# Redesigning a Three-Helix Minibinder Against a Nucleotidyltransferase Domain

The target is a polymerase beta nucleotidyltransferase domain-containing protein from an unclassified Nitrospirota bacterium; the sequence shown may be one domain of it. The binder is a 63-residue minibinder with three helices.

Target sequence: MLRTTRRERIKSLAEDFNLDLIILFRMESKGLSCKKNDIDIAVRCNKKECDTHWDRGLVKAMADIFNNSRIALYQINEADPFLLFEIAYDGVPIYEKTQETYAAFQAWALDKFKKAEATLKQAQAMARL

Starting design: SFLEFLLRSFSDREFKPILRRQSALFHRYKAEFAREGLDKTEDEIGAAAILEMQPIIPREYGR

Computed backbone of the complex, before any changes:
């Protein structure tokens, strides 16, 4: 009988919920002498119809895998650019559908931040006219 | 640039709270613009959030 590892359970979960990316982040805030036990998990869904009603089942499944009932779930598909930047550069991918999925996500998140910054610079330049 | 500063210093705990406040500001401005009937893009809302936080960024990175 093969043992089911946490990695294998996470992969099965991702397949069941149609996720292509699962990222743990804000791990530094769970350090020593802190009472924060939340596990912050960002997920990205493969499909257009990723809405909030499936997240209750996903939270329960994550809680079972991590043996922790305090799961804070974040949908990458709905995240603002600043949350995306934090996930991309503070996060550790625990599942990606392909070897390139996380790197592509990081590039995409950076691009969204760059666009907001460029928009600010353009607006400031126009205000000086 | 501010972005290059963040990328280089992201592991520094001093700058992560800035991103979390910018995220909160993003959602506040999004709601305000919608309430006022203004059709602002995600990039414009993001720009507003970046502008609000610029005064607390070290001067040498805000040039």
């Amino acid at each position: 009988m093969l043992r089911t590892t946490r990695r294998e359970r996470i992969k099965s979960l991702a397949e069941d919920f149609n996720l292509d990316l699962i990222i743990l982040f804000r791990m530094e805030s769970k350090g020593l002498s802190c009472k924060k036990n939340d596990i912050d998990i960002a997920v990205r869904c493969n499909k257009k119809e990723c809405d909030t009603h499936w997240d209750r089942g996903l939270v329960k499944a994550m809680a079972d895998i991590f043996n922790n009932s305090r799961i804070a779930l974040y949908q990458i598909n709905e995240a603002d650019p600043f949350l995306l930047f934090e996930i991309a550069y503070d996060g550790v991918p625990i599942y990606e559908k392909t070897q390139e999925t996380y790197a592509a996500f990081q590039a995409w998140a950076l691009d969204k931040f760059k666009k907001a910054e460029a928009t600010l610079k353009q607006a400031q330049a126009m205000a000086r006219l | 640039s501010f972005l290059e500063f963040l990328l280089r210093s992201f592991s520094d705990r001093e700058f992560k709270p800035i991103l979390r406040r910018q995220s909160a500001l993003f959602h506040r401005y999004k709601a305000e613009f919608a309430r006022e009937g203004l059709d602002k893009t995600e990039d414009e809302i993001g720009a507003a959030a970046i502008l609000e936080m610029q005064p607390i960024i070290p001067r040498e990175y805000g040039r």

Every structure and every effect on binding described here is a model's computed estimate, plausible perhaps, but not confirmed by experiment.

The target site is mostly helical. Its greasy centre includes F82, F85, Y89 and F113, with L120 further along. Around it lie acidic residues (E28, D80, E86, D90, E117) and basic ones (K112, K114, K115).

In the starting design, binder helix 1 sets F2, L3, L6 and L7 against F85, Y89 and F113. Helix 2 places L19, Q22 and F26 on the aromatic surface, while K16 and R20 pair with target acids and S23 and H27 hydrogen-bond to D80. Helix 3 adds I50 in the centre, A47 and L51 near L120, and E42 beside K112. This design is the first incumbent.

## L6F and A47G

This variant enlarges L6 in helix 1 and trims A47 in helix 3. It is predicted to diminish binding strongly, and the incumbent stays. L6 packs on target F85 and F113, and A47 on T119 and L120. The model finds no dependable placement for the variant, so its new contacts are unknown. A bulkier ring at 6 may crowd a filled space, but the two substitutions cannot be separated.

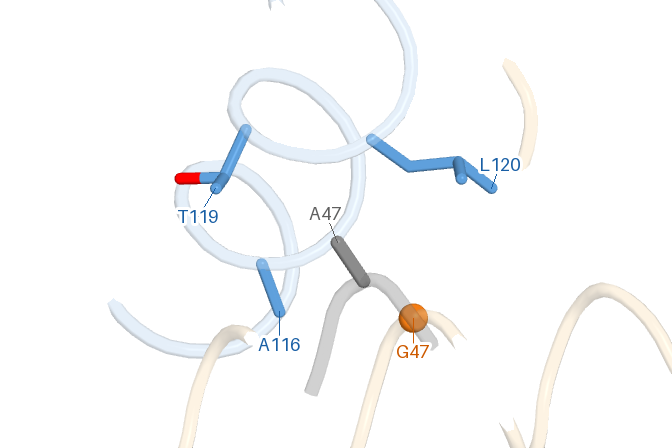
A47G, with the old side chain in gray, the new residue in orange and target residues A116, T119 and L120 in blue. Only one of the repeated predictions is pictured each time, with dashes for its possible hydrogen bonds; only those that persist from model to model count as bonds in the text.

## K16A and L19M

Both substitutions fall in helix 2. The predicted effect is negative, and the incumbent is retained. K16 forms salt bridges with target E28 and D90, and L19 packs on F85 and E86. Alanine has no charge to offer those acids, which may contribute; methionine at 19 is at least still hydrophobic. The variant's own pose is uncertain, and neither change is tested alone.

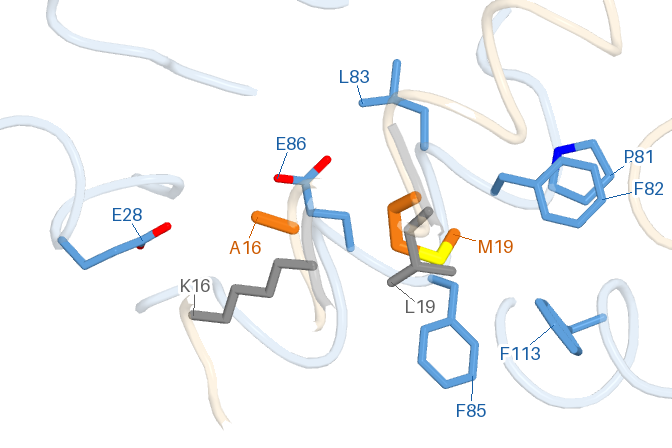
K16A and L19M, laid onto the earlier design's pose, near target residues E28, F85 and E86.

## F2A and L6W

Here helix 1 loses one aromatic ring and gains another. Binding is predicted to diminish strongly, so the incumbent stands. F2 packs on target F113, and its backbone hydrogen-bonds to E117; L6 covers F85 and F113. Alanine gives up most of the greasy surface at 2, a likely cost, though the tryptophan at 6 may share the blame. No reliable pose shows what replaces these contacts.

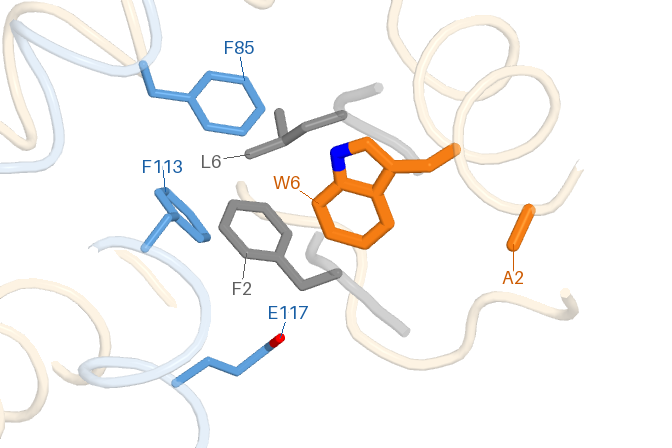
F2A and L6W, laid onto the earlier design's pose, near target residues F85, F113 and E117.

## F10W and I50M

One substitution is in the loop after helix 1, the other in helix 3. Together they are predicted to boost binding, and the variant becomes the incumbent. W10 keeps Y89 and D90 but gives up F85 and E86. M50 keeps F82, A116 and E117, exchanging L120 for F113. Methionine's long, flexible, greasy side chain may suit this aromatic patch, but the gain belongs to the pair.

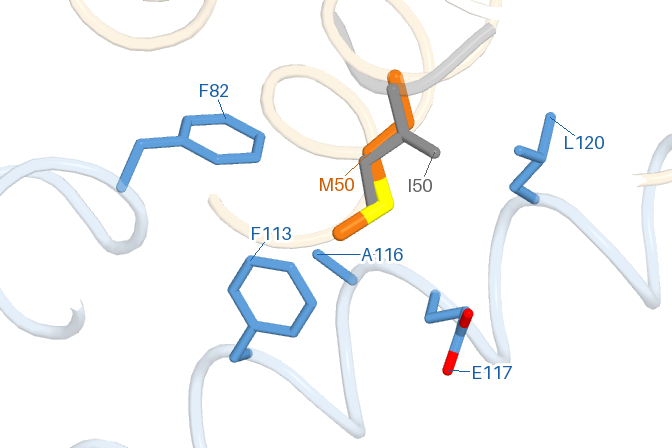
I50M, near target residues F82, F113, A116, E117 and L120.

## K16R, F26I and E42R

This variant changes two residues in helix 2 and one in helix 3. It is predicted to diminish binding strongly; the incumbent remains. K16 pairs with target E28 and D90, F26 packs on D80, P81 and F82, and E42 pairs with K112 while resting on P81. K16R preserves charge, F26I removes an aromatic ring, and E42R sets positive charge against a lysine. Either of the last two might hurt, but the model yields no trustworthy pose to decide between them.

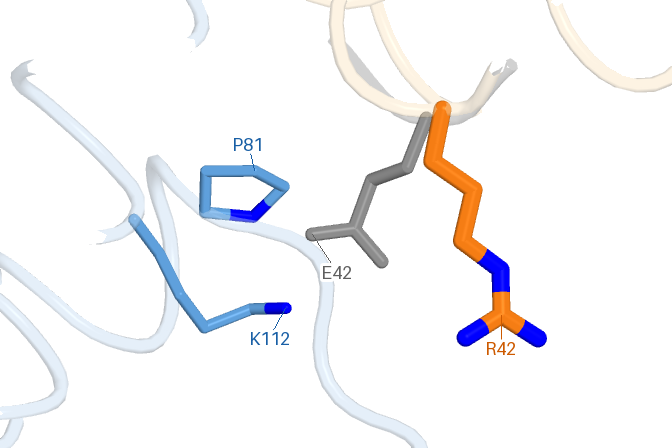
E42R, laid onto the earlier design's pose, near target residues P81 and K112.

## Q54L

A single substitution in helix 3 replaces a polar side chain with a greasy one of similar size. The predicted effect is strongly negative, and the incumbent is unchanged. Q54 hydrogen-bonds to target Q124, and leucine's side chain cannot. Losing that bond is the simplest explanation, although the variant's placement is too uncertain to confirm it.

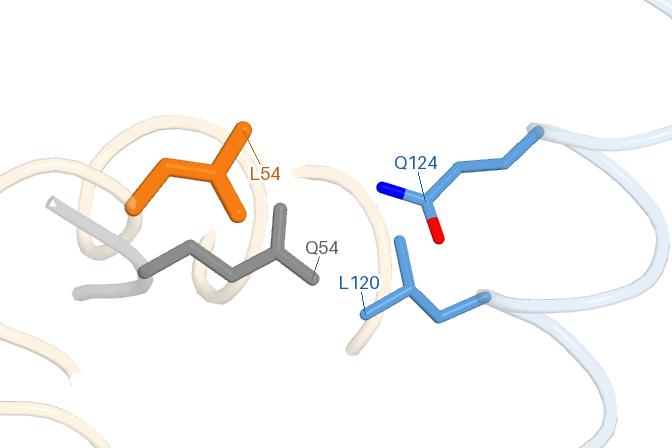
Q54L, laid onto the earlier design's pose, near target residues L120 and Q124.

## L3D

This substitution puts a negative charge in helix 1. Binding is predicted to diminish strongly, and the incumbent is kept. L3 packs on target F85, L110, F113 and K114, and its backbone hydrogen-bonds to E117. A charged aspartate is a poor partner for so greasy a surface, which probably outweighs any attraction to K114. The new contacts cannot be read with confidence.

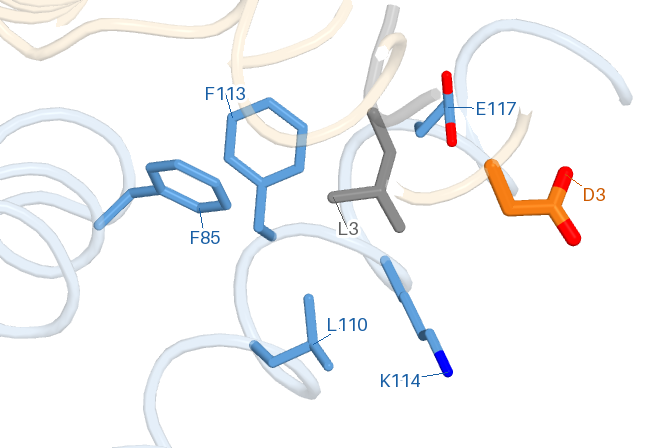
L3D, laid onto the earlier design's pose, near target residues F85, L110, F113, K114 and E117.

## Y29L and M50F

Y29, in helix 2, has no steady target contact; M50 sits at the centre of helix 3's interface. The pair is predicted to diminish binding strongly, leaving the incumbent in place. F50 keeps all of M50's contacts and adds L120, while D12 and K16 gain contact with Y89. Elsewhere, H27 loses D80, E42 loses P81 and D43 loses T119. The rigid ring may shift the binder, but the contacts do not settle which substitution is responsible.

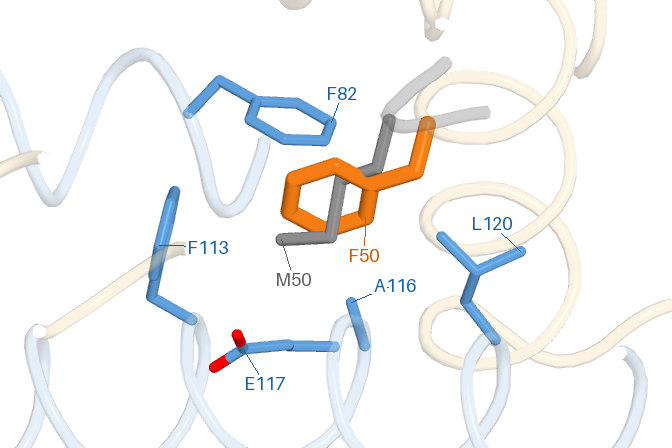
M50F, near target residues F82, F113, A116, E117 and L120.

## L3I and K16Y

One greasy residue replaces another in helix 1, and a tyrosine replaces a lysine in helix 2. The predicted effect is strongly negative; the incumbent holds. I3 remains hydrophobic, whereas Y16 lacks the positive charge that meets target E28 and D90. That loss may matter, but the pose is unreliable and the substitutions are not separated.

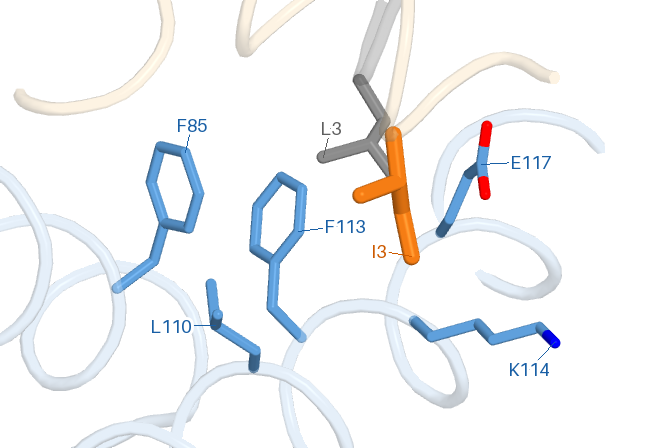
L3I, near target residues F85, L110, F113, K114 and E117.

## P17D

P17 lies in helix 2 and has no steady target contact. Replacing it with aspartate is predicted to boost binding by a large margin, and the variant becomes the incumbent. D17 does not touch the target either. D12 and K16 gain Y89, while L3 loses K114 and its backbone bond to E117, and L6 loses F113. This mixed exchange does not explain the gain. Proline lacks the backbone hydrogen that helices use for bonding, so a better-formed helix 2 is a reasonable inference.

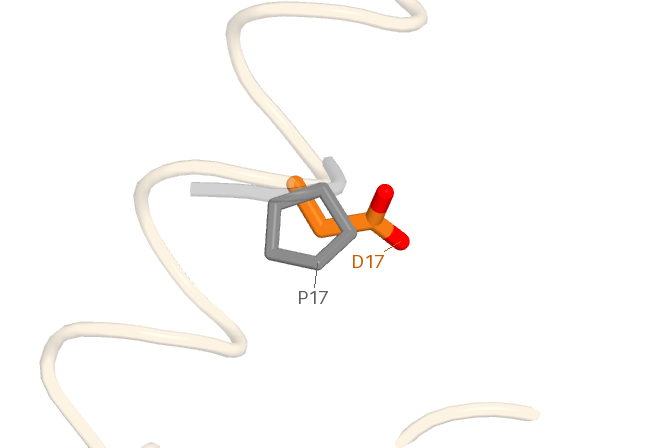
P17D, a position with no target residue close enough to be drawn.

## L3K, Q22N and F26H

Three residues that touch the target become more polar. Binding is predicted to diminish strongly, and the incumbent stays. L3 packs on target F85, Q22 on F82, and F26 on D80, P81 and F82. Lysine at 3 and histidine at 26 are less greasy than what they replace, a likely handicap here, but the three effects are merged and the pose is unclear.

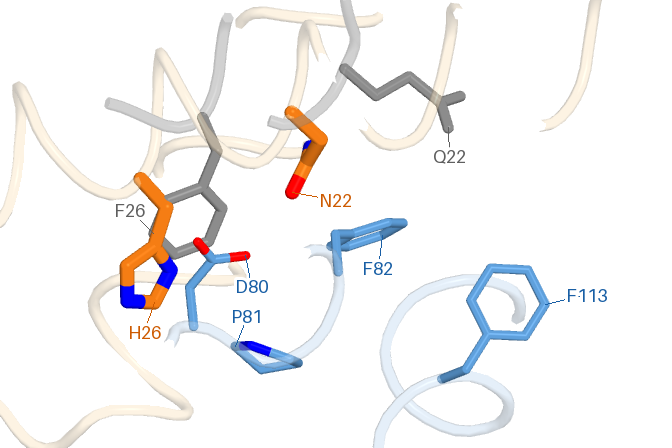
Q22N and F26H, near target residues D80, P81, F82 and F113.

## L3H and Q54T

This variant alters helix 1 and helix 3 at once. It is predicted to diminish binding strongly, so the incumbent carries on. L3 packs on target F85, and Q54 hydrogen-bonds to Q124. Histidine is more polar than leucine, and threonine is shorter than glutamine; either could weaken its contact. Without a confident pose, the shares stay unknown.

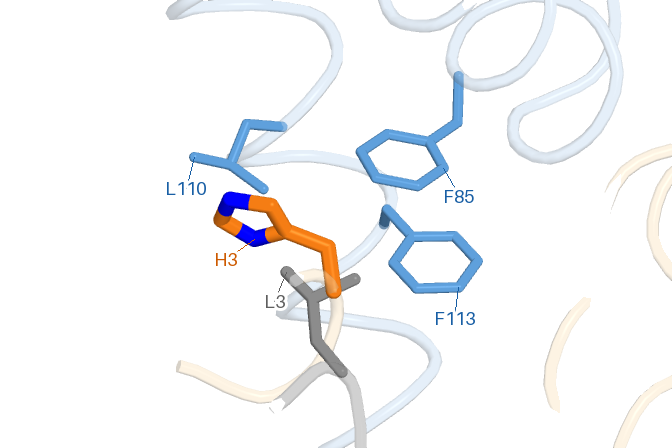
L3H, near target residues F85, L110 and F113.

## W10F, F15L and Q22L

W10F restores the starting residue in the loop, while F15L and Q22L alter helix 2. The predicted effect is positive, and this variant becomes the incumbent. Position 10 has no steady contact before or after. L15 keeps Y89 but drops F85, and L22 stays on F82. L3 gains K114, while K16 loses Y89, L19 loses F113 and Q54 loses its bond to Q124. A greasier side chain against F82 may help, but the three substitutions share the credit.

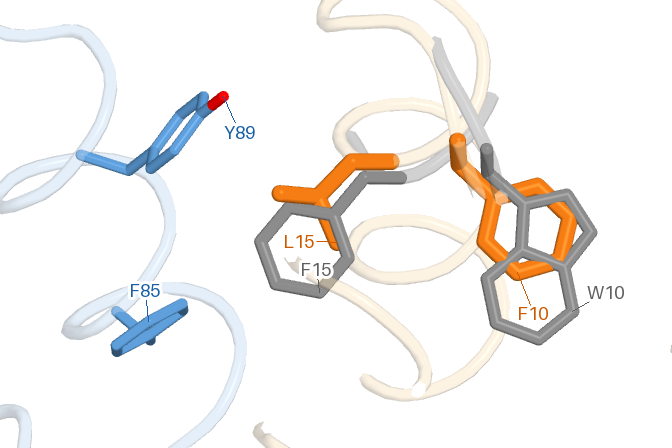
W10F and F15L, near target residues F85 and Y89.

## S23I

A small polar residue in helix 2 becomes a bulky greasy one. Binding is predicted to diminish strongly, and the incumbent is retained. S23 hydrogen-bonds to target D80; I23 instead packs on F82 and L83. F2 also loses F113, R20 loses E86 and H27 loses D80, while M50 gains L120. The added greasy contact apparently does not repay the lost polar one.

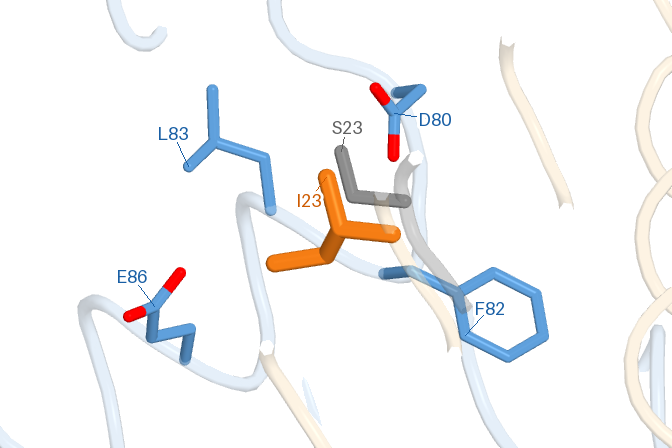
S23I, near target residues D80, F82, L83 and E86.

## K16G

Glycine removes the whole side chain at position 16. Predicted binding is essentially unchanged, and the incumbent stays. The salt bridges to target E28 and D90 vanish, leaving only slight contact with E86, and L3 loses L110. These salt bridges may therefore add little in this context.

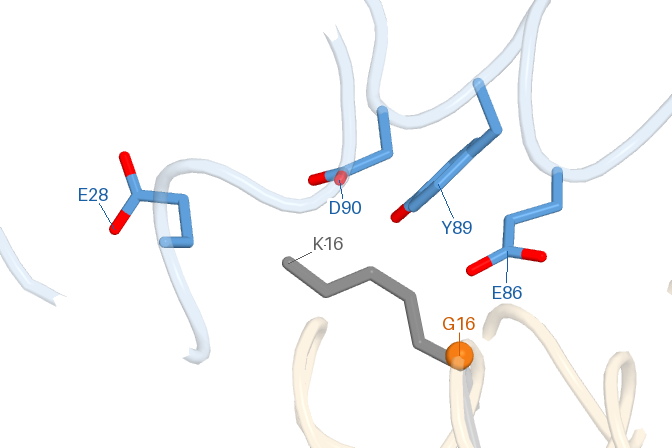
K16G, near target residues E28, E86, Y89 and D90.

## E42R

This substitution, now alone, reverses the charge at position 42. The predicted effect is neutral, and the incumbent is kept. R42 still packs on target P81 and also touches K112, though their like charges sit close together. The retained packing may offset the lost salt bridge.

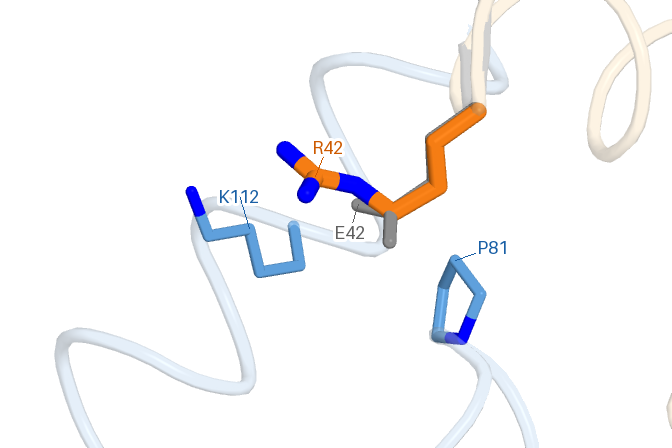
E42R, near target residues P81 and K112.

## The final design

The overall best is the variant that introduced W10F, F15L and Q22L. Compared with the starting design it carries F15L, P17D, Q22L and I50M, and its predicted binding is far better.

Final design: SFLEFLLRSFSDRELKDILRRLSALFHRYKAEFAREGLDKTEDEIGAAAMLEMQPIIPREYGR

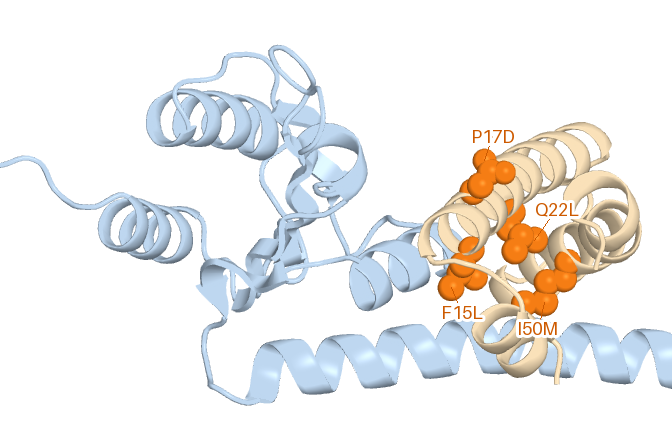
The whole final complex, with the target in pale blue, the binder in pale orange and the side chains that differ from the start as orange spheres.

## What this target wants from a binder

The predictions favor a greasy core facing target F82, F85, Y89 and F113. Position 3 is the clearest case: aspartate alone is strongly unfavorable, and leucine is the safe choice. Isoleucine, lysine and histidine there appear only in losing combinations. F2, L6, L19 and F26 also merit keeping, though their replacements were never tested alone. At position 50, methionine is favored; isoleucine and phenylalanine were each compared with it only alongside another change. Leucine at 15 and 22 is supported as part of a winning set.

Near D80, position 23 should stay small and polar, since isoleucine is strongly unfavorable. Q54 deserves caution: leucine alone is predicted to hurt, yet the final design does without the bond to Q124.

Charge at the rim seems more forgiving. K16 and E42 match their target partners, but glycine at 16 and arginine at 42 are each predicted to cost almost nothing in the final design. Finally, residues that never touch the target still count: avoid proline at 17, where aspartate is strongly favored.